A binder at this site has to cover exposed leucine, isoleucine and phenylalanine side chains on several helices while accommodating the charged residues among them. The target was precorrin-2 dehydrogenase from Deferribacterales, possibly a single domain of it, and the starting design was a helical minibinder of 76 residues.

Target: MVPFIFNLTDKKILVAGGGAEAESLLVSFLGHDPKIKVISPACTENIKLFHRFGRIEFEQRWAEESDVDSSYYFVFAVTGDSEVDAETAAWARKAHVPVFVQNNSLLSDFVLERGEEGETSDFDKIKELLKTRRG

Starting binder: MSKEEVVEKLKELAKHMSKGNGLVYFLFLLDFFEKNNGKLDRELFEEEIKDFDEERRKEMKEAFDEFVEIVELLEQ

Computed backbone of the complex, before any changes:
Amino acid sequence: MVPFIFNLTDKKILVAGGGAEAESLLVSFLGHDPKIKVISPACTENIKLFHRFGRIEFEQRWAEESDVDSSYYFVFAVTGDSEVDAETAAWARKAHVPVFVQNNSLLSDFVLERGEEGETSDFDKIKELLKTRRG
Amino acid sequence: MSKEEVVEKLKELAKHMSKGNGLVYFLFLLDFFEKNNGKLDRELFEEEIKDFDEERRKEMKEAFDEFVEIVELLEQ
Repeated sequence: MVPFIFNLTDKKILVAGGGAEAESLLVSFLGHDPKIKVISPACTENIKLFHRFGRIEFEQRWAEESDVDSSYYFVFAVTGDSEVDAETAAWARKAHVPVFVQNNSLLSDFVLERGEEGETSDFDKIKELLKTRRG
Repeated sequence: MSKEEVVEKLKELAKHMSKGNGLVYFLFLLDFFEKNNGKLDRELFEEEIKDFDEERRKEMKEAFDEFVEIVELLEQ
């Protein structure tokens, strides 16, 4: 697999799914200000929080073929139901949109690399950055 | 520094955050900060988060204190 670096700012992203995998993906890229729509019959509390403060659009239902179109930069098929996710992937391929499929590298066009976890909190990281920049 | 300038700098800082509930809480606090005209009133914040369970509220209150410190450092 060849690594690429993408600028996600203002890019449209579709996330079909609202569970732990969907949340993990959102935490990975929301700080880059993408334009995200989440479609899922249910979602985690963090996903509800993201919707509550306007960081994502959320529709409480199953995704349908008409939801997947070429305006999206990436599609994430992450319900955890392999048949549902494969169907979403088929829709994305028909629309010529790169798709990531949960737990299925054969159907996935890309992966999201989520780096090594440190024990330093994000707030501590930010405070350290600001202290380093003090004159 | 204007409140708009502080918000813009906070948005830039969010791009350095990469994991855990830290980014979730930072974005929530940023939106709270904007909504309240750059004011960080603890009583209003605690009312805003009252619907979360006790463990989550504890984490969000800690994040509030850290966010206040970040805003103070930024405005130096």

Every structure and binding outcome here was predicted, and none was measured. Each mutant was made from the running best, initially the starting binder.

The first mutant, D31Y with E48D, left computed binding about the same. Binder Asp31 had formed a salt bridge with target Arg55 and touched Phe53; tyrosine gave up the charge pair but lay against both. Binder position 48 kept its hydrogen bond to target Arg52, made through the backbone. Neither substitution was kept.

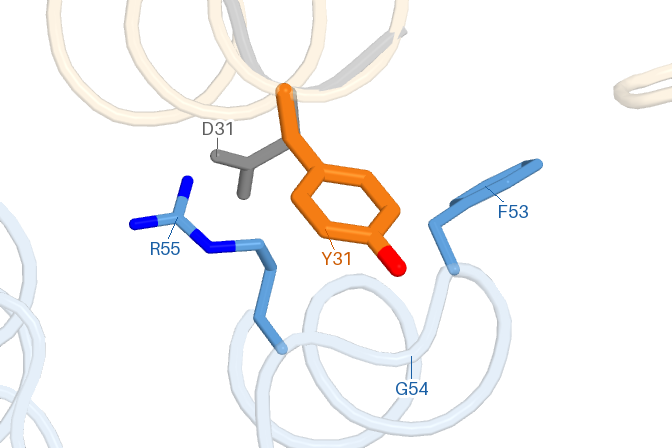
D31Y near target Phe53, Gly54 and Arg55, with the old binder laid onto the new pose, the old side chain gray, the new one orange and target residues blue. Throughout, dashed lines are the polar contacts of just the one model drawn; a bond that most other predictions lack is treated as absent in the text.

L30S was predicted to be harmless. Neither leucine nor serine at this binder position made a lasting contact with the target. Nearby, binder Phe28 lost target Leu49 and binder Asp31 lost target Phe53, at no evident cost. The running best was unchanged.

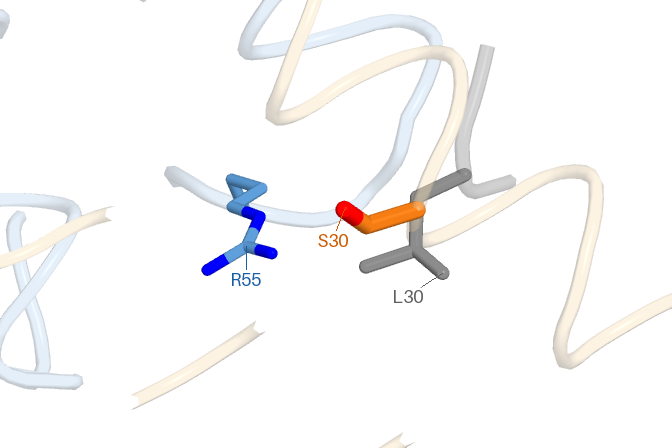
L30S, shown with target Arg55.

With L13V and R56A, computed binding went down. Binder Leu13 had rested on target Ile126, and binder Arg56 had hydrogen-bonded to target Asn46. Shorter side chains might have forfeited either interaction, but the mutant could not be placed reliably, so the cause stayed uncertain. It was discarded.

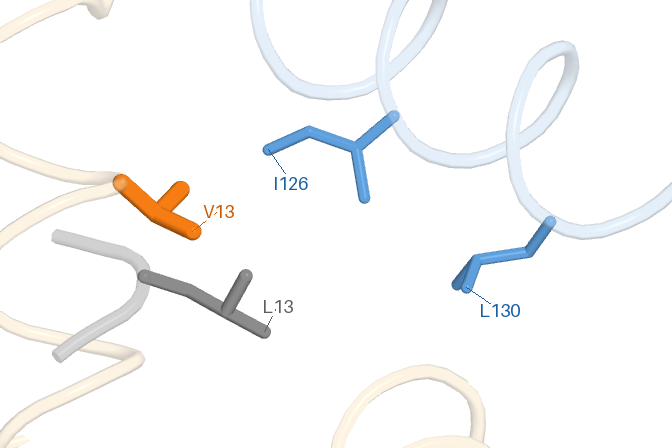
L13V beside target Ile126 and Leu130.

N21P with L73M was predicted to bind about as well as the running best. Binder Asn21 had hydrogen-bonded to target Asn46, which a proline side chain cannot do, and binder Leu73 had touched target Lys127 and Leu130. The new pose was too uncertain to show what replaced these contacts, and the pair was dropped.

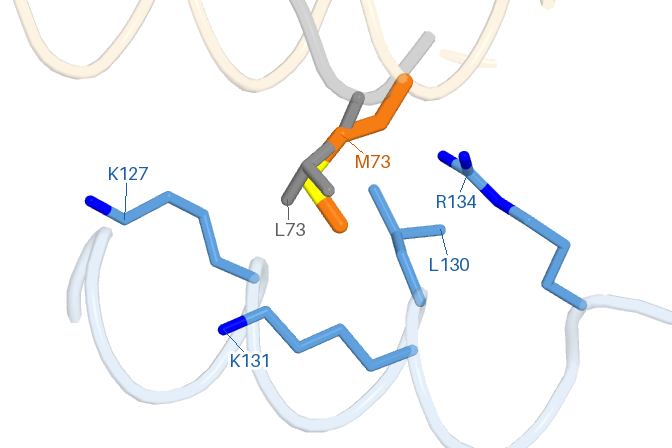
L73M with target Lys127, Leu130, Lys131 and Arg134.

L27M made little difference to computed binding. In the binder's second helix, Leu27 had leaned on target Arg55, whereas methionine reached target Leu30 instead. This looked like an even exchange of packing partners, and leucine stayed.

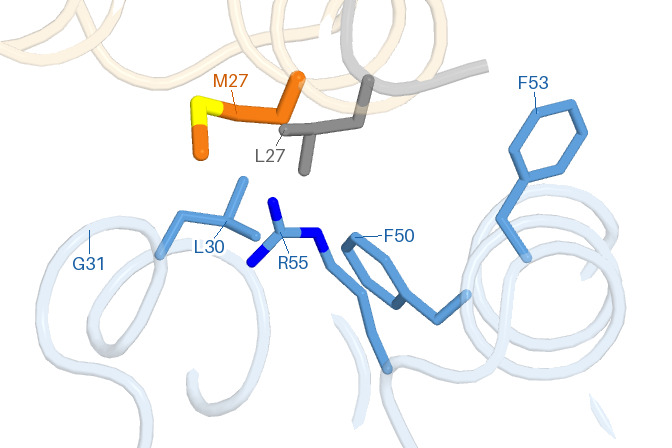
L27M among target Leu30, Phe50, Phe53 and Arg55.

The mutant carrying S18K and G22N was predicted to bind far better. Binder Gly22 had only grazed target Phe123; asparagine settled against Phe123 and Asp122 and hydrogen-bonded to the latter's backbone. Binder Lys18 kept the backbone hydrogen bond to target Asp122 that serine had made. Elsewhere, binder Lys15 gained target Gly31 and His32, and binder Met17 gained target Phe123, while some contacts with target Asn46, Leu49 and Phe53 lapsed. Filling the space beside glycine with a small amide was a plausible explanation, though the substitutions were not tested separately. Both entered the running best.

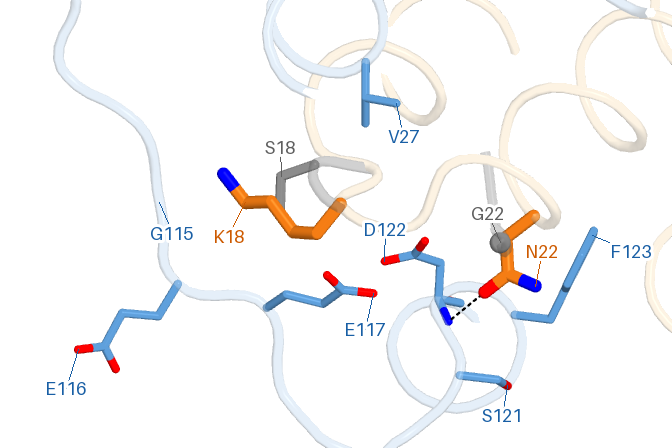
S18K and G22N with target Glu117, Ser121, Asp122 and Phe123.

E69A with Q76R was computed to be unfavorable. In the binder's fourth helix, Glu69 had formed a salt bridge with target Lys127, which the short, uncharged alanine scarcely reached. The binder's terminal residue kept its backbone hydrogen bond to target Arg134. The missing charge pair seemed the likelier cause, although Q76R could have contributed. Neither was retained.

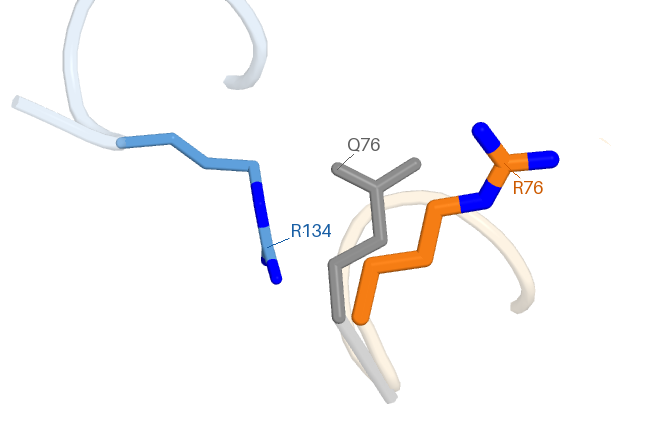
Q76R next to target Arg134.

On its own, L73M was predicted to be neutral. Like leucine, methionine lay against target Lys127, Leu130 and Lys131, suggesting that either hydrophobic side chain could cover this leucine and the hydrocarbon stems of the lysines. The running best kept Leu73.

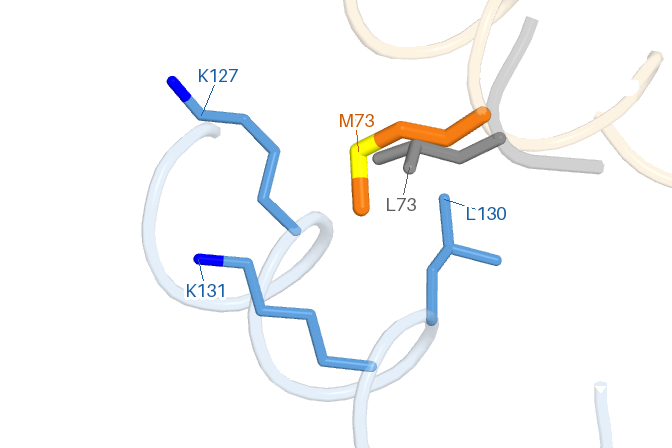
L73M alongside target Lys127, Leu130 and Lys131.

L27M was tried again, and this time computed binding went up. Where leucine had contacted target Arg55, methionine spanned Leu30, Phe50 and Arg55. Binder Leu23 also reached target Leu30, and binder Asn21 and Arg56 gained hydrogen bonds to target Asn46. The flexible, unbranched side chain apparently fitted this hydrophobic patch more fully once S18K and G22N were present, illustrating how a substitution's value can depend on its background. Met27 was carried forward.

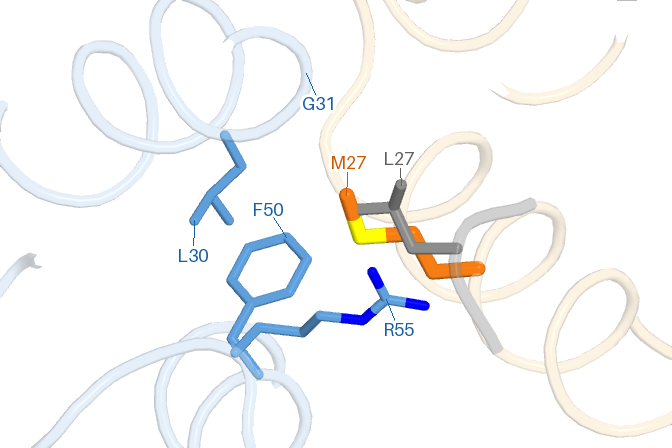
L27M with target Leu30, Gly31, Phe50 and Arg55.

Together, K19H and E69W were predicted to be harmful. In the binder loop, histidine exchanged Lys19's salt bridge with target Glu117 for added contact with target Asp122. Binder Trp69 still touched target Lys127 but could not pair with its charge. Either lost salt bridge might have mattered, and the mutant was set aside.

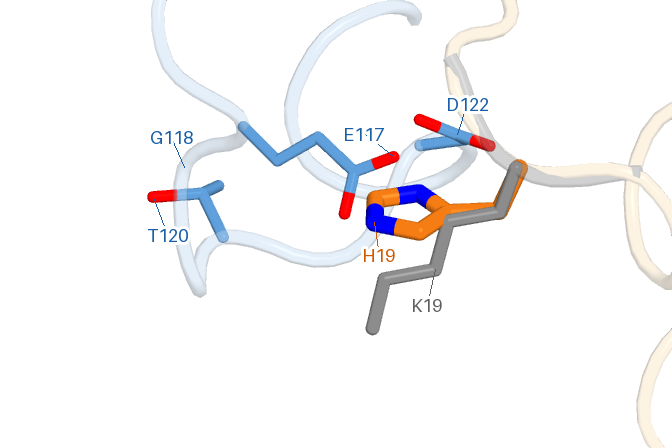
K19H near target Glu117, Gly118, Thr120 and Asp122.

Computed binding held steady with K15A. Binder Lys15 had touched target Gly31 and His32; alanine retained only Gly31, while binder His16 picked up target Ile126. The long side chain appeared dispensable, but the substitution was not adopted.

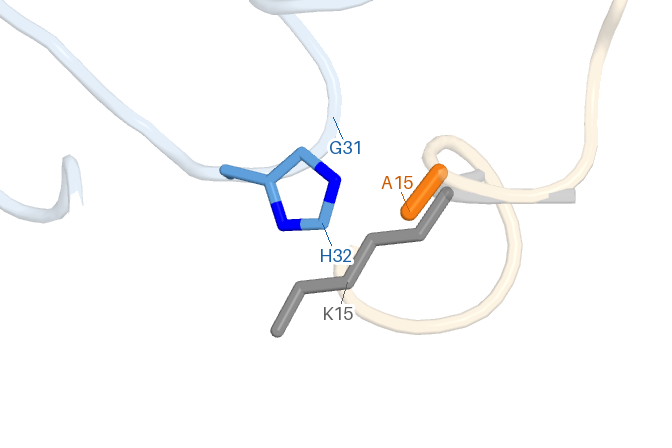
K15A beside target Gly31 and His32.

The N22M and E69Y mutant was predicted to bind far worse. Binder Met22 still touched target Asp122, but lacked asparagine's hydrogen bond to it and its contact with target Phe123. Binder Tyr69 lay against target Lys127 without a salt bridge, and binder Lys18's backbone bond moved from target Asp122 to Thr120. Losing polar anchors in separate places may have explained the large drop. Both substitutions were rejected.

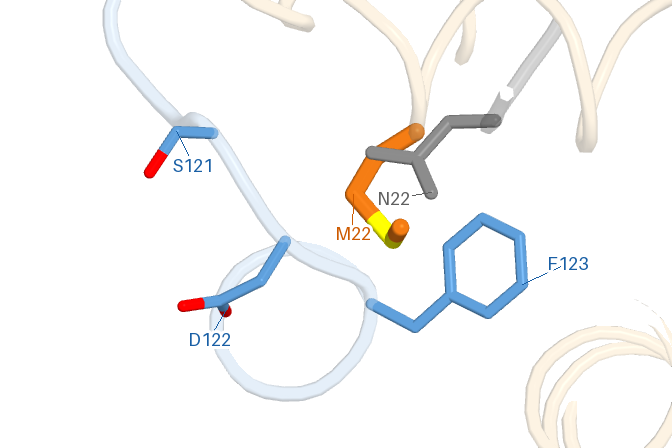
N22M with target Ser121, Asp122 and Phe123.

E69H with L74F sent computed binding sharply down. Binder His69 offered target Lys127 a hydrogen bond in place of the salt bridge, and binder Phe74 met target Leu130 as leucine had. The pose shifted, and binder Lys15 lost target Gly31 and His32. The missing negative charge, the bulkier ring or both could have been responsible. The running best stood.

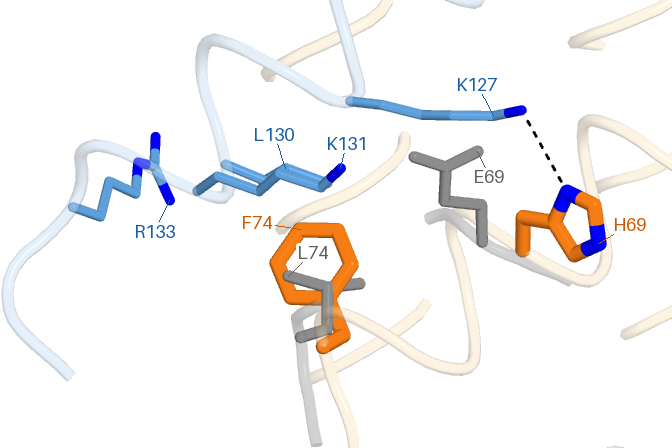
E69H and L74F with target Lys127, Leu130, Lys131 and Arg133.

K19N with D53S was computed to be favorable. Binder Asn19 kept the backbone hydrogen bond to target Asp122 but lost lysine's salt bridge with target Glu117, which therefore seemed inessential. Binder loop position 53 had no persistent target contact before or after, yet nearby binder Arg56 gained a salt bridge with target Glu45. Removing the aspartate may have freed that arginine, although the substituted residues' own contacts did not explain the gain. Both joined the running best.

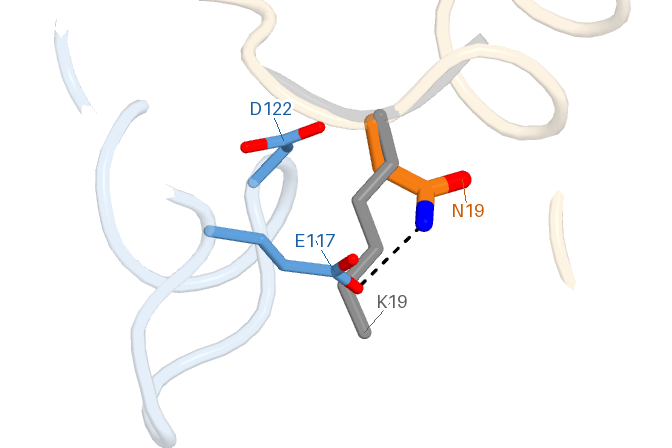
K19N near target Glu117 and Asp122.

A14E with G20H was predicted to bind worse. Both small binder residues had merely brushed the target. Glutamate now formed a salt bridge with target Arg55, and histidine hydrogen-bonded to target Glu23 while touching Ser24, Val27 and Glu117. However, binder Leu23 lost target Leu30, and binder Val24 lost target Phe53. The larger side chains may have won polar contacts at the expense of hydrophobic fit, and they were not kept.

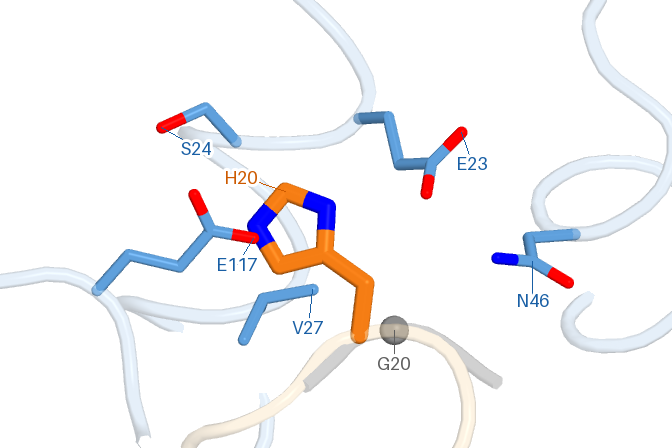
G20H among target Glu23, Ser24, Val27, Asn46 and Glu117.

K9E with L23K was computed to be strongly unfavorable. Binder Leu23 had nestled against target Val27, Leu30 and Phe50, of which lysine kept only Leu30. Binder position 9, previously without a stable partner, gained a salt bridge with target Arg133. Placing a charge on the hydrophobic patch probably outweighed that gain, though the effects were not separated. The pair was discarded.

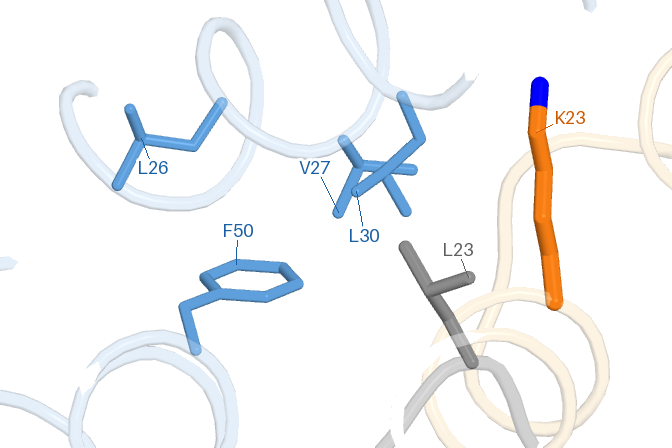
L23K with target Leu26, Val27, Leu30 and Phe50.

The best design overall carried S18K, K19N, G22N, L27M and D53S. It was predicted to bind far better than the start, with a confidently modelled interface.

Final binder: MSKEEVVEKLKELAKHMKNGNNLVYFMFLLDFFEKNNGKLDRELFEEEIKDFSEERRKEMKEAFDEFVEIVELLEQ

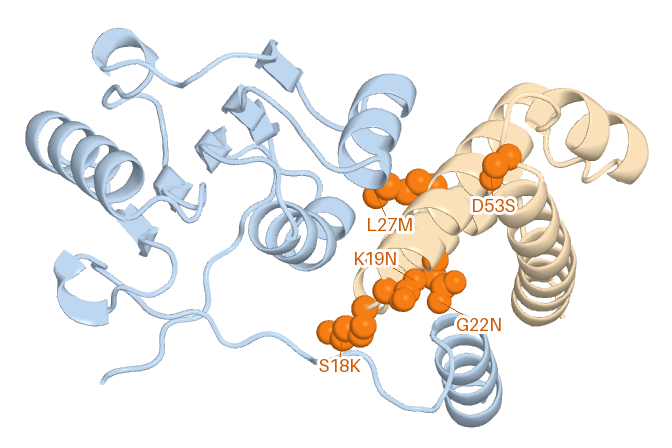
The whole final complex, with the target pale blue, the binder pale orange and side chains that differ from the start as orange spheres.

The predictions favored hydrophobic side chains over two target patches. Binder Leu23, Val24 and a flexible Met27 covered the surface around target Leu30 and Phe50. Binder Leu13, Met17, Phe26, Ile70, Leu73 and Leu74 covered target Phe123, Ile126 and Leu130, with methionine tolerated at binder position 73.

Around these patches, the predictions favored well-matched polar partners: a small amide at binder position 22 and the backbone at 18 and 19 for target Asp122, an acidic residue at binder 69 for target Lys127, and binder Arg56 for target Glu45 and Asn46. Every mutant that replaced binder Glu69 was predicted to bind worse, although each carried a second substitution. With the same caveat, the binder changes to avoid were a charge at 23, methionine at 22, added bulk at 14 and 20 or at 74, and shortening at 13 and 56. New salt bridges did not raise computed binding in mutants that also lost packing on the patch around target Leu30 and Phe50.